The target is a bacterial thioredoxin family protein, and the binder is a nanobody, numbered sequentially along its chain.

Target sequence: MSDVLWQPDYEAAVKEASTSNRPILLELYMDGCGHCARLHKETLVDEKVVAAVNAGFVPVRHEGRGRMDLVKKFDVKGAPTTLILSPQGQEKHRFVGFHDPGEYLRELGKIS

Starting nanobody: QVQLVESGGGLVQAGGSLRLSCTASGRTSNIRTMAWFRQAPGKEREFLATVKLESGSTYYMDSVKGRFTISRDKGKNTVYLQMDSLKPEDTAVYYCTAIAWGDYVEVYWGQGTQVTVSS

Computed backbone of the complex, before any changes:
């Protein structure tokens, strides 16, 4: 399975979400964070997770220190934080920390 | 369970066209998105295009944008992929995917249909 197709930045993700009418999946992570590394290595490579994210969402991720404006905007207090935003950028759901593929897909289902 | 039945694959010369179709049957009430993926020889399976069944809204990989068109038959859980200006690089097994929203997100795959583009 090829990778999640991360948008280049949050602003590009907002533009694409408006066009394709898909929710935004925003991950705010930290370099050196063990749970972040585990999420990327174990969960975000899972065939079902990748398919669901690429087909159903506009995925974007940022290292939080490089985007403190987003960290403040969404009041993010832990890493990794995964935010699900409407196509218009309104927060609908969030979850924090490592989630295995099954747990991740369950969290994604909470917005439907 | 959801079953996906694909059709329309085959052999075509470069520059030619093919139209793939896929129909979902079974427990289809929660399917909101259908998509196409492909797997070329020696490569990983990759996303191509997606469509929301209710609205018809679409999104495409840059590599196929302008050449491929995804569409759906509203209310019938059927998706199509019109492939124009085919290149030898488009040779792959093409997979239909259905994404269902329930207590968790479920992903269903078709068995795939072979597309071979000769030079």
């Amino acid at each position: 399975m090829s990778d999640v197709l991360w948008q280049p930045d949050y602003e590009a993700a907002v533009k694409e979400a408006s066009t394709s009418n898909r929710p935004i999946l925003l991950e705010l992570y930290m370099d050196g964070c063990g749970h972040c590394a585990r999420l990327h290595k174990e969960t975000l490579v899972d065939e079902k997770v990748v398919a669901a994210v690429n087909a159903g969402f506009v995925p974007v991720r940022h290292e939080g220190r490089g985007r403190m404006d987003l960290v403040k905007k969404f009041d993010v207090k832990g890493a990794p934080t995964t935010l699900i935003l409407s196509p218009q950028g309104q927060e609908k759901h969030r979850f924090v920390g490592f989630h295995d593929p099954g747990e991740y897909l369950r969290e994604l289902g909470k917005i439907s | 369970q959801v079953q996906l039945v694909e059709s329309g694959g085959g052999l075509v010369q470069a520059g030619g066209s093919l139209r793939l179709s896929c129909t979902a049957s079974g427990r289809t009430s929660n399917i909101r998105t259908m998509a196409w993926f492909r797997q070329a020889p020696g490569k990983e399976r990759e996303f191509l295009a997606t469509v929301k069944l209710e609205s018809g809204s679409t999104y495409y990989m840059d590599s196929v944008k302008g050449r491929f068109t995804i569409s759906r038959d509203k209310g019938k859980n059927t998706v199509y992929l019109q492939m124009d200006s085919l290149k030898p690089e488009d040779t792959a097994v093409y997979y239909c995917t259905a994404i269902a929203w329930g207590d968790y997100v479920e992903v269903y795959w078709g068995q795939g249909t072979q597309v071979t583009v000769s030079s």

All structures and binding outcomes described here come from computation, and none has been measured.

Q: What happens with phenylalanine in place of Tyr59, in the binder's CDR2?

A: The change is predicted to be neutral, so the starting design remains the current lead. Both rings rest against the target's Glu16 and Arg22. Phenylalanine lacks only the hydroxyl of tyrosine, which suggests that the ring supplies whatever this position contributes.

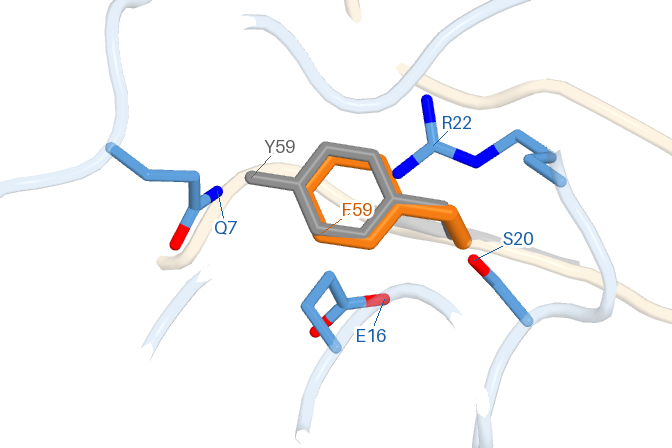
Phenylalanine in place of Tyr59 near target Gln7, Glu16, Ser20 and Arg22, with the old side chain gray, the new one orange and target residues blue. These views use one predicted model apiece and draw its polar contacts as dashes; only those that persist from model to model count as bonds in the text.

Q: How does the binder fare with alanine in place of Tyr104, in CDR3?

A: It is superior by the score and becomes the current lead. Tyrosine lies against the target's helical Arg106, while alanine reaches both Arg106 and its neighbor Leu105. Elsewhere, binder Lys52 now leans on target Asn21, and binder Trp101 meets target Gly109. Removing a bulky ring may let the loop settle closer to the helix.

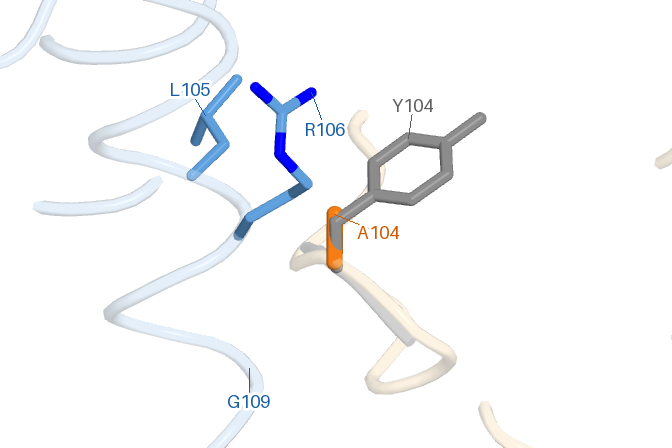
Alanine in place of Tyr104, with target Leu105, Arg106 and Gly109.

Q: What is the effect of asparagine in place of Thr58, in CDR2?

A: The calculation rates the two about equally, and threonine stays. Either residue only grazes the target's Ser20, so exchanging one small polar side chain for another probably has little to act on.

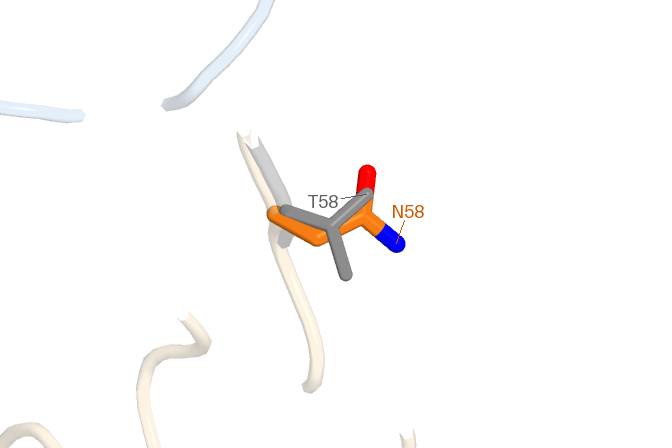
Asparagine in place of Thr58, with no target residue close enough to be drawn.

Q: What does phenylalanine in place of Tyr59 do now that the binder carries Ala104?

A: It is again predicted to be neutral, and tyrosine is kept. The ring still sits against target Glu16 and Arg22. Binder Trp101 loses its contact with target Gly109 at no evident cost, so that contact alone seems to matter little.

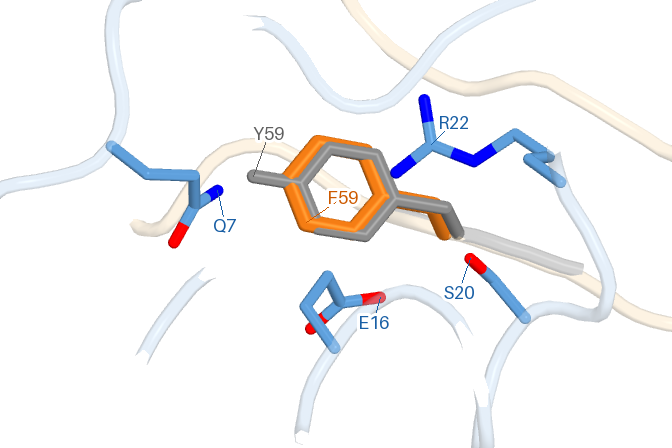
Phenylalanine in place of Tyr59, with target Gln7, Glu16, Ser20 and Arg22.

Q: What comes of proline in place of Ser55 together with leucine in place of Thr58, both in CDR2?

A: The pair is disfavored by the calculation and is dropped. Before and after, binder position 55 only skims target Asn21, and position 58 only skims target Ser20. The losses lie elsewhere: binder Lys52 no longer leans on Asn21, and binder Trp101 leaves target Gly109. Proline restricts the backbone and might reshape the loop, but this trial cannot separate its effect from that of leucine.

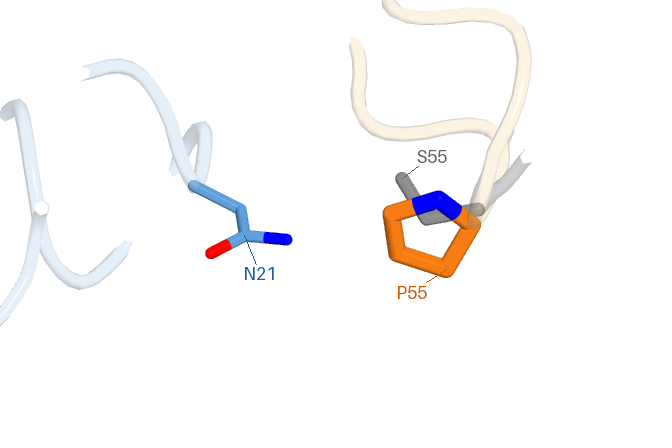
Proline in place of Ser55, with target Asn21.

Q: What about aspartate in place of Thr50, in CDR2?

A: This is predicted to be strongly deleterious, and the lead is unchanged. Threonine sits against the target's Ala55 and hydrogen-bonds to its backbone. With aspartate, the complex cannot be modelled reliably, so there are no new contacts to read. A plausible cause is that a carboxylate is costly to shield from water and cannot donate a hydrogen bond as the threonine hydroxyl can.

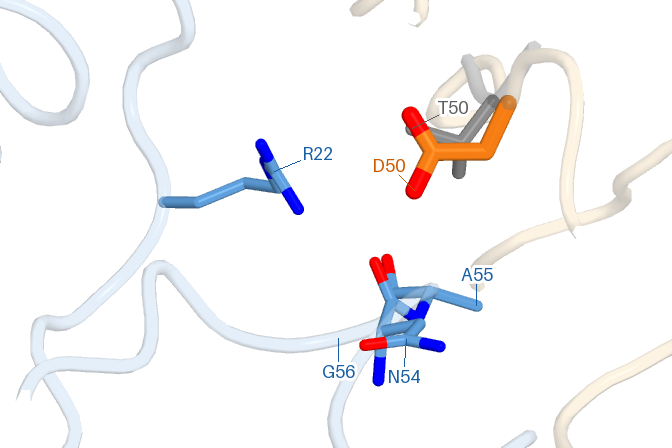
Aspartate in place of Thr50, with target Arg22, Asn54, Ala55 and Gly56.

Q: How does alanine in place of Val107, in CDR3, compare with the current lead?

A: It is far inferior by the score, so valine stays. Valine nestles against Lys48 and Ala52 on a target helix, whereas alanine makes only a glancing contact with Ala51. Binder Thr50 gains target Arg22, but binder Thr33, Trp101 and Val105 lose their contacts with target Ala55, Gly109 and Leu105, respectively. Valine appears to fill a space that helps seat the surrounding interface.

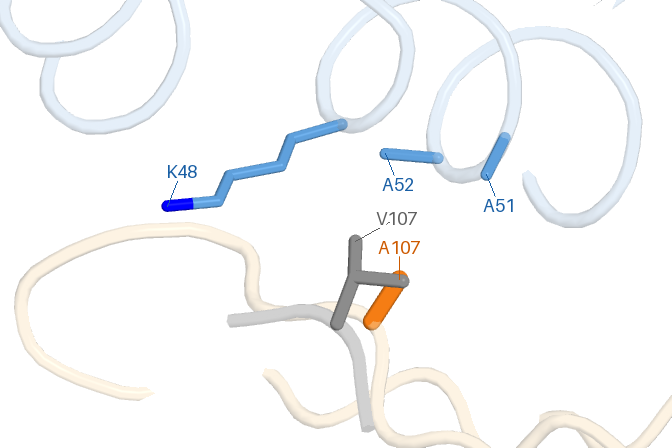
Alanine in place of Val107, with target Lys48, Ala51 and Ala52.

Q: And lysine in place of Val107?

A: The calculation strongly disfavors it, and it is not kept. Where valine fits against target Lys48 and Ala52, lysine leaves the binder without a dependable modelled position. Its long chain may crowd the site and bring a positive charge near Lys48. Taken with the alanine result, this suggests a need for an uncharged side chain of about valine's size.

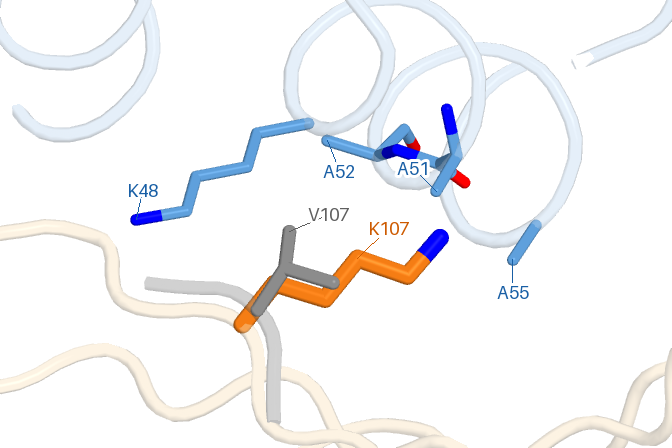
Lysine in place of Val107, laid onto the earlier design's pose, with target Lys48, Ala51, Ala52 and Ala55.

Q: What does aspartate in place of Ala104, in CDR3, bring?

A: The variant is inferior by the score, and alanine is retained. Aspartate keeps the contact with target Arg106 and forms a salt bridge with it, but gives up target Leu105, while binder Trp101 loses target Gly109. A salt bridge does not guarantee a gain, because both charges must shed some water to pair. Since tyrosine also trails alanine here, small size may count for more than matching the arginine's charge.

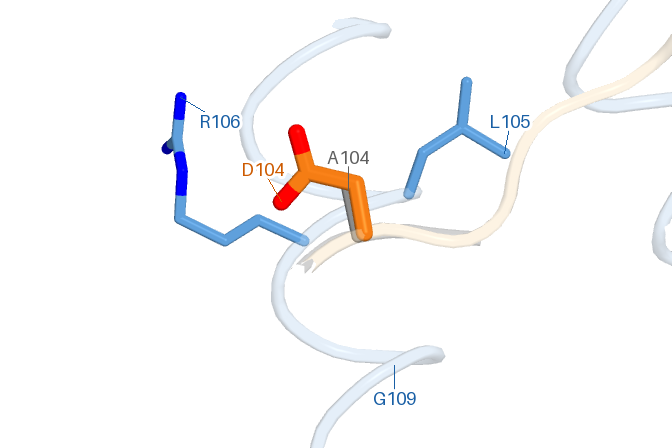
Aspartate in place of Ala104, with target Leu105, Arg106 and Gly109.

Q: What follows from isoleucine in place of Thr50 along with threonine in place of Ser57, both in CDR2?

A: Together they are predicted to be highly deleterious, and neither is carried forward. In the lead, binder Thr50 hydrogen-bonds to the backbone of target Ala55, and binder Ser57 rests on target Ser20. The variant yields no trustworthy arrangement of the complex. Isoleucine adds bulk and removes the bonding hydroxyl, which could explain the result, but the extra methyl at position 57 may also contribute.

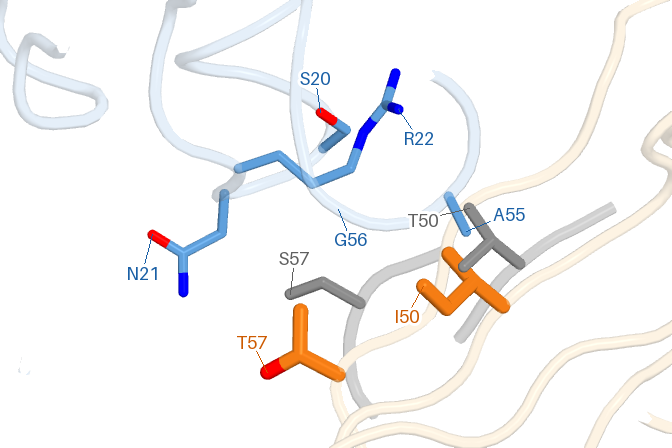
Isoleucine in place of Thr50 and threonine in place of Ser57, with target Ser20, Asn21, Arg22, Ala55 and Gly56.

Q: What is the result of asparagine in place of Thr33, in CDR1, with phenylalanine in place of Trp101, in CDR3?

A: The calculation favors this pair, which joins Ala104 in the current lead. Thr33 lies against target Ala55, whereas asparagine only brushes Arg22, Ala55 and Gly56. At position 101, the smaller ring keeps target Phe57 and trades Gly109 for Ile111, giving it a hydrophobic partner with a real side chain.

Binder Thr50 also gains target Arg22, and binder Ile99 gains target Ala52, although binder Ala104 loses target Leu105. A better fit of the ring is a reasonable interpretation, but neither change is tested alone, so the credit belongs to the pair.

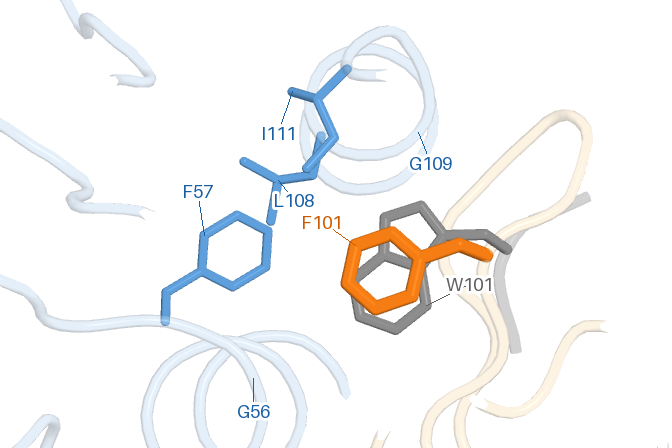
Phenylalanine in place of Trp101, with target Gly56, Phe57, Leu108, Gly109 and Ile111.

Q: Does asparagine in place of Asp103, in CDR3, make a difference?

A: It is essentially level by the score, and aspartate stays. Both residues make only marginal contact with target Arg106 and Gly109. The negative charge apparently adds little, despite the nearby arginine.

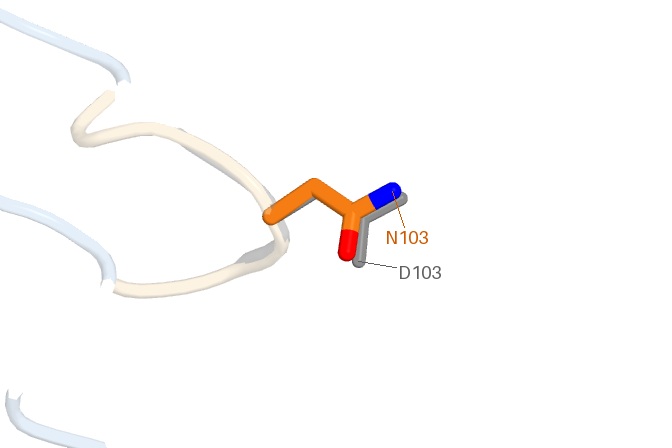
Asparagine in place of Asp103, with no target residue close enough to be drawn.

Q: How does the binder respond to lysine in place of Thr58, in CDR2, and lysine in place of Phe101, in CDR3?

A: The combination is strongly disfavored by the calculation and is set aside. Position 58 stays peripheral, going from a light touch on target Glu16 and Ser20 to one on Ser20 alone. Lys101 hydrogen-bonds to the backbone of target Gly109 but abandons Phe57 and Ile111.

Binder Ala104 regains target Leu105, while binder Thr50, Lys52 and Ile99 lose their close packing with target Arg22, Asn21 and Ala52, respectively. Removing the ring from its hydrophobic partners seems the likelier cause, though the two changes are not separated.

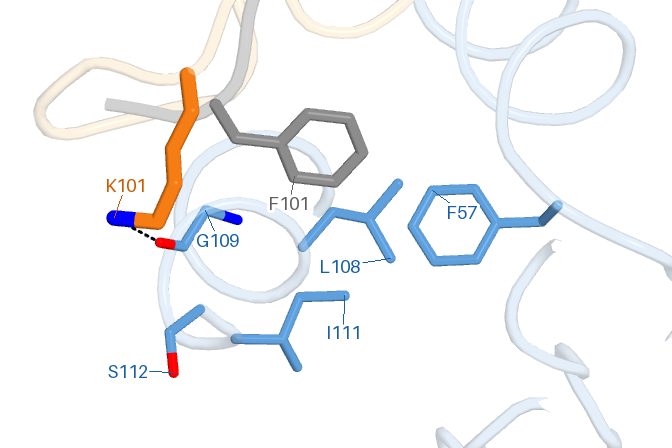
Lysine in place of Phe101, with target Phe57, Leu108, Gly109, Ile111 and Ser112.

Q: What happens with glutamate in place of Thr50, in CDR2?

A: It scores as far inferior, and threonine remains. In the current lead, Thr50 touches target Arg22 and Ala55 and hydrogen-bonds to the Ala55 backbone. Glutamate might seem a natural partner for the arginine, yet no reliable complex emerges. Every replacement tried here, including isoleucine in its paired trial, lacks the hydroxyl, which suggests that the site needs a compact hydrogen-bond donor.

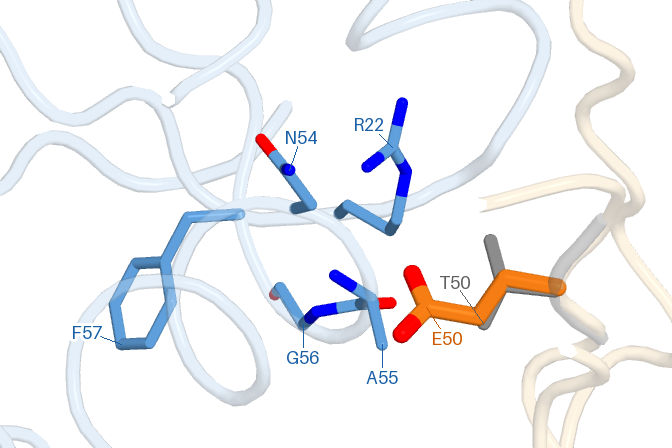
Glutamate in place of Thr50, laid onto the earlier design's pose, with target Arg22, Asn54, Ala55, Gly56 and Phe57.

Q: What does tyrosine in place of Ile99, in CDR3, do?

A: The change is predicted to be severely deleterious and is not adopted. Isoleucine lies against target Ala52 and Ala55, while the tyrosine variant cannot be placed on the target with confidence. These alanines let the binder come close to the helix, probably leaving too little room for a long, rigid ring.

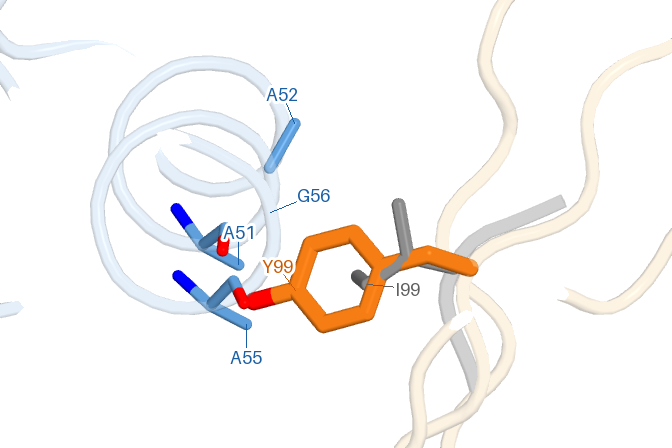
Tyrosine in place of Ile99, laid onto the earlier design's pose, with target Ala51, Ala52, Ala55 and Gly56.

Q: How does glycine in place of Ala104, in CDR3, fare?

A: It is predicted to be neutral, so alanine stays. Alanine rests on target Arg106, whereas glycine only grazes Leu105, Arg106 and Gly109. Losing the methyl costs little, which supports the idea that this position mainly needs to avoid bulk.

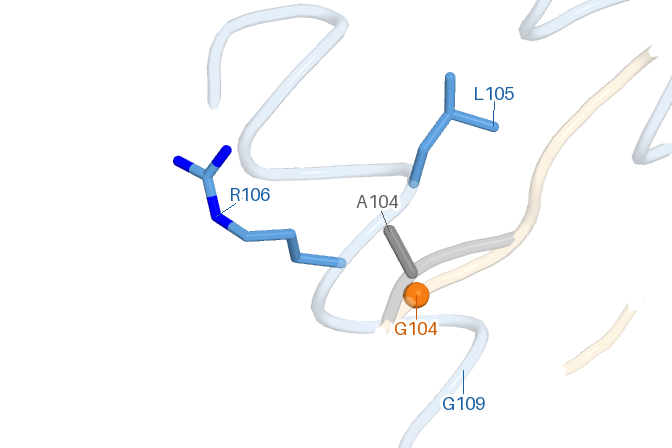
Glycine in place of Ala104, with target Leu105, Arg106 and Gly109.

The best design overall carries asparagine in place of Thr33, phenylalanine in place of Trp101 and alanine in place of Tyr104. It is far superior to the starting design by the score, and its interface is predicted with confidence.

Final nanobody: QVQLVESGGGLVQAGGSLRLSCTASGRTSNIRNMAWFRQAPGKEREFLATVKLESGSTYYMDSVKGRFTISRDKGKNTVYLQMDSLKPEDTAVYYCTAIAFGDAVEVYWGQGTQVTVSS

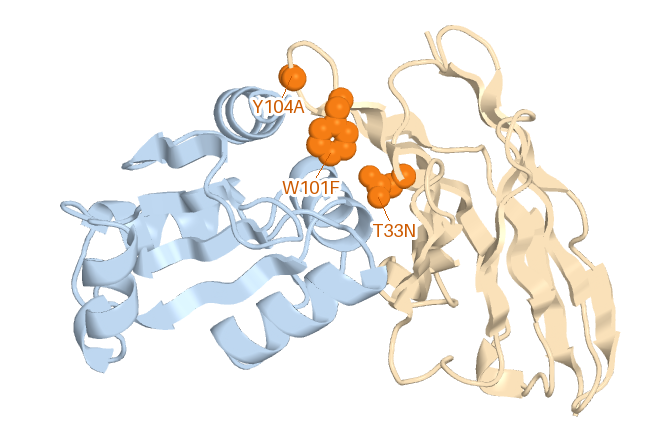
The whole final complex, with the target pale blue, the binder pale orange and the side chains that differ from the start as orange spheres.

Against this target, the predictions favor a close fit to the helical stretch from Lys48 to Ala55. It suits a compact hydroxyl at binder position 50, bonded to the backbone of target Ala55, and medium-sized aliphatic side chains at binder positions 99 and 107. They also favor alanine or glycine at binder position 104, beside target Arg106. Phenylalanine at binder position 101, against target Phe57 and Ile111, is favored in combination with binder Asn33.

Other modelled contacts are present in both the starting and final designs but go untested. Binder Val105 forms a backbone hydrogen bond with target Leu105 and lies against Leu108. In the binder's framework, Phe37 and Trp109 cover target Met1 and Ala51, Phe47 meets target Leu5, Asn54 and Ala55, and Arg45 makes a salt bridge with target Glu47.

Conservative changes at binder positions 58, 59 and 103 are predicted to matter little. The calculations argue against acids at binder positions 50 and 104, even with target arginines nearby, against a bulky ring at 99 or 104, against shrinking or charging Val107, and probably against lysine at 101.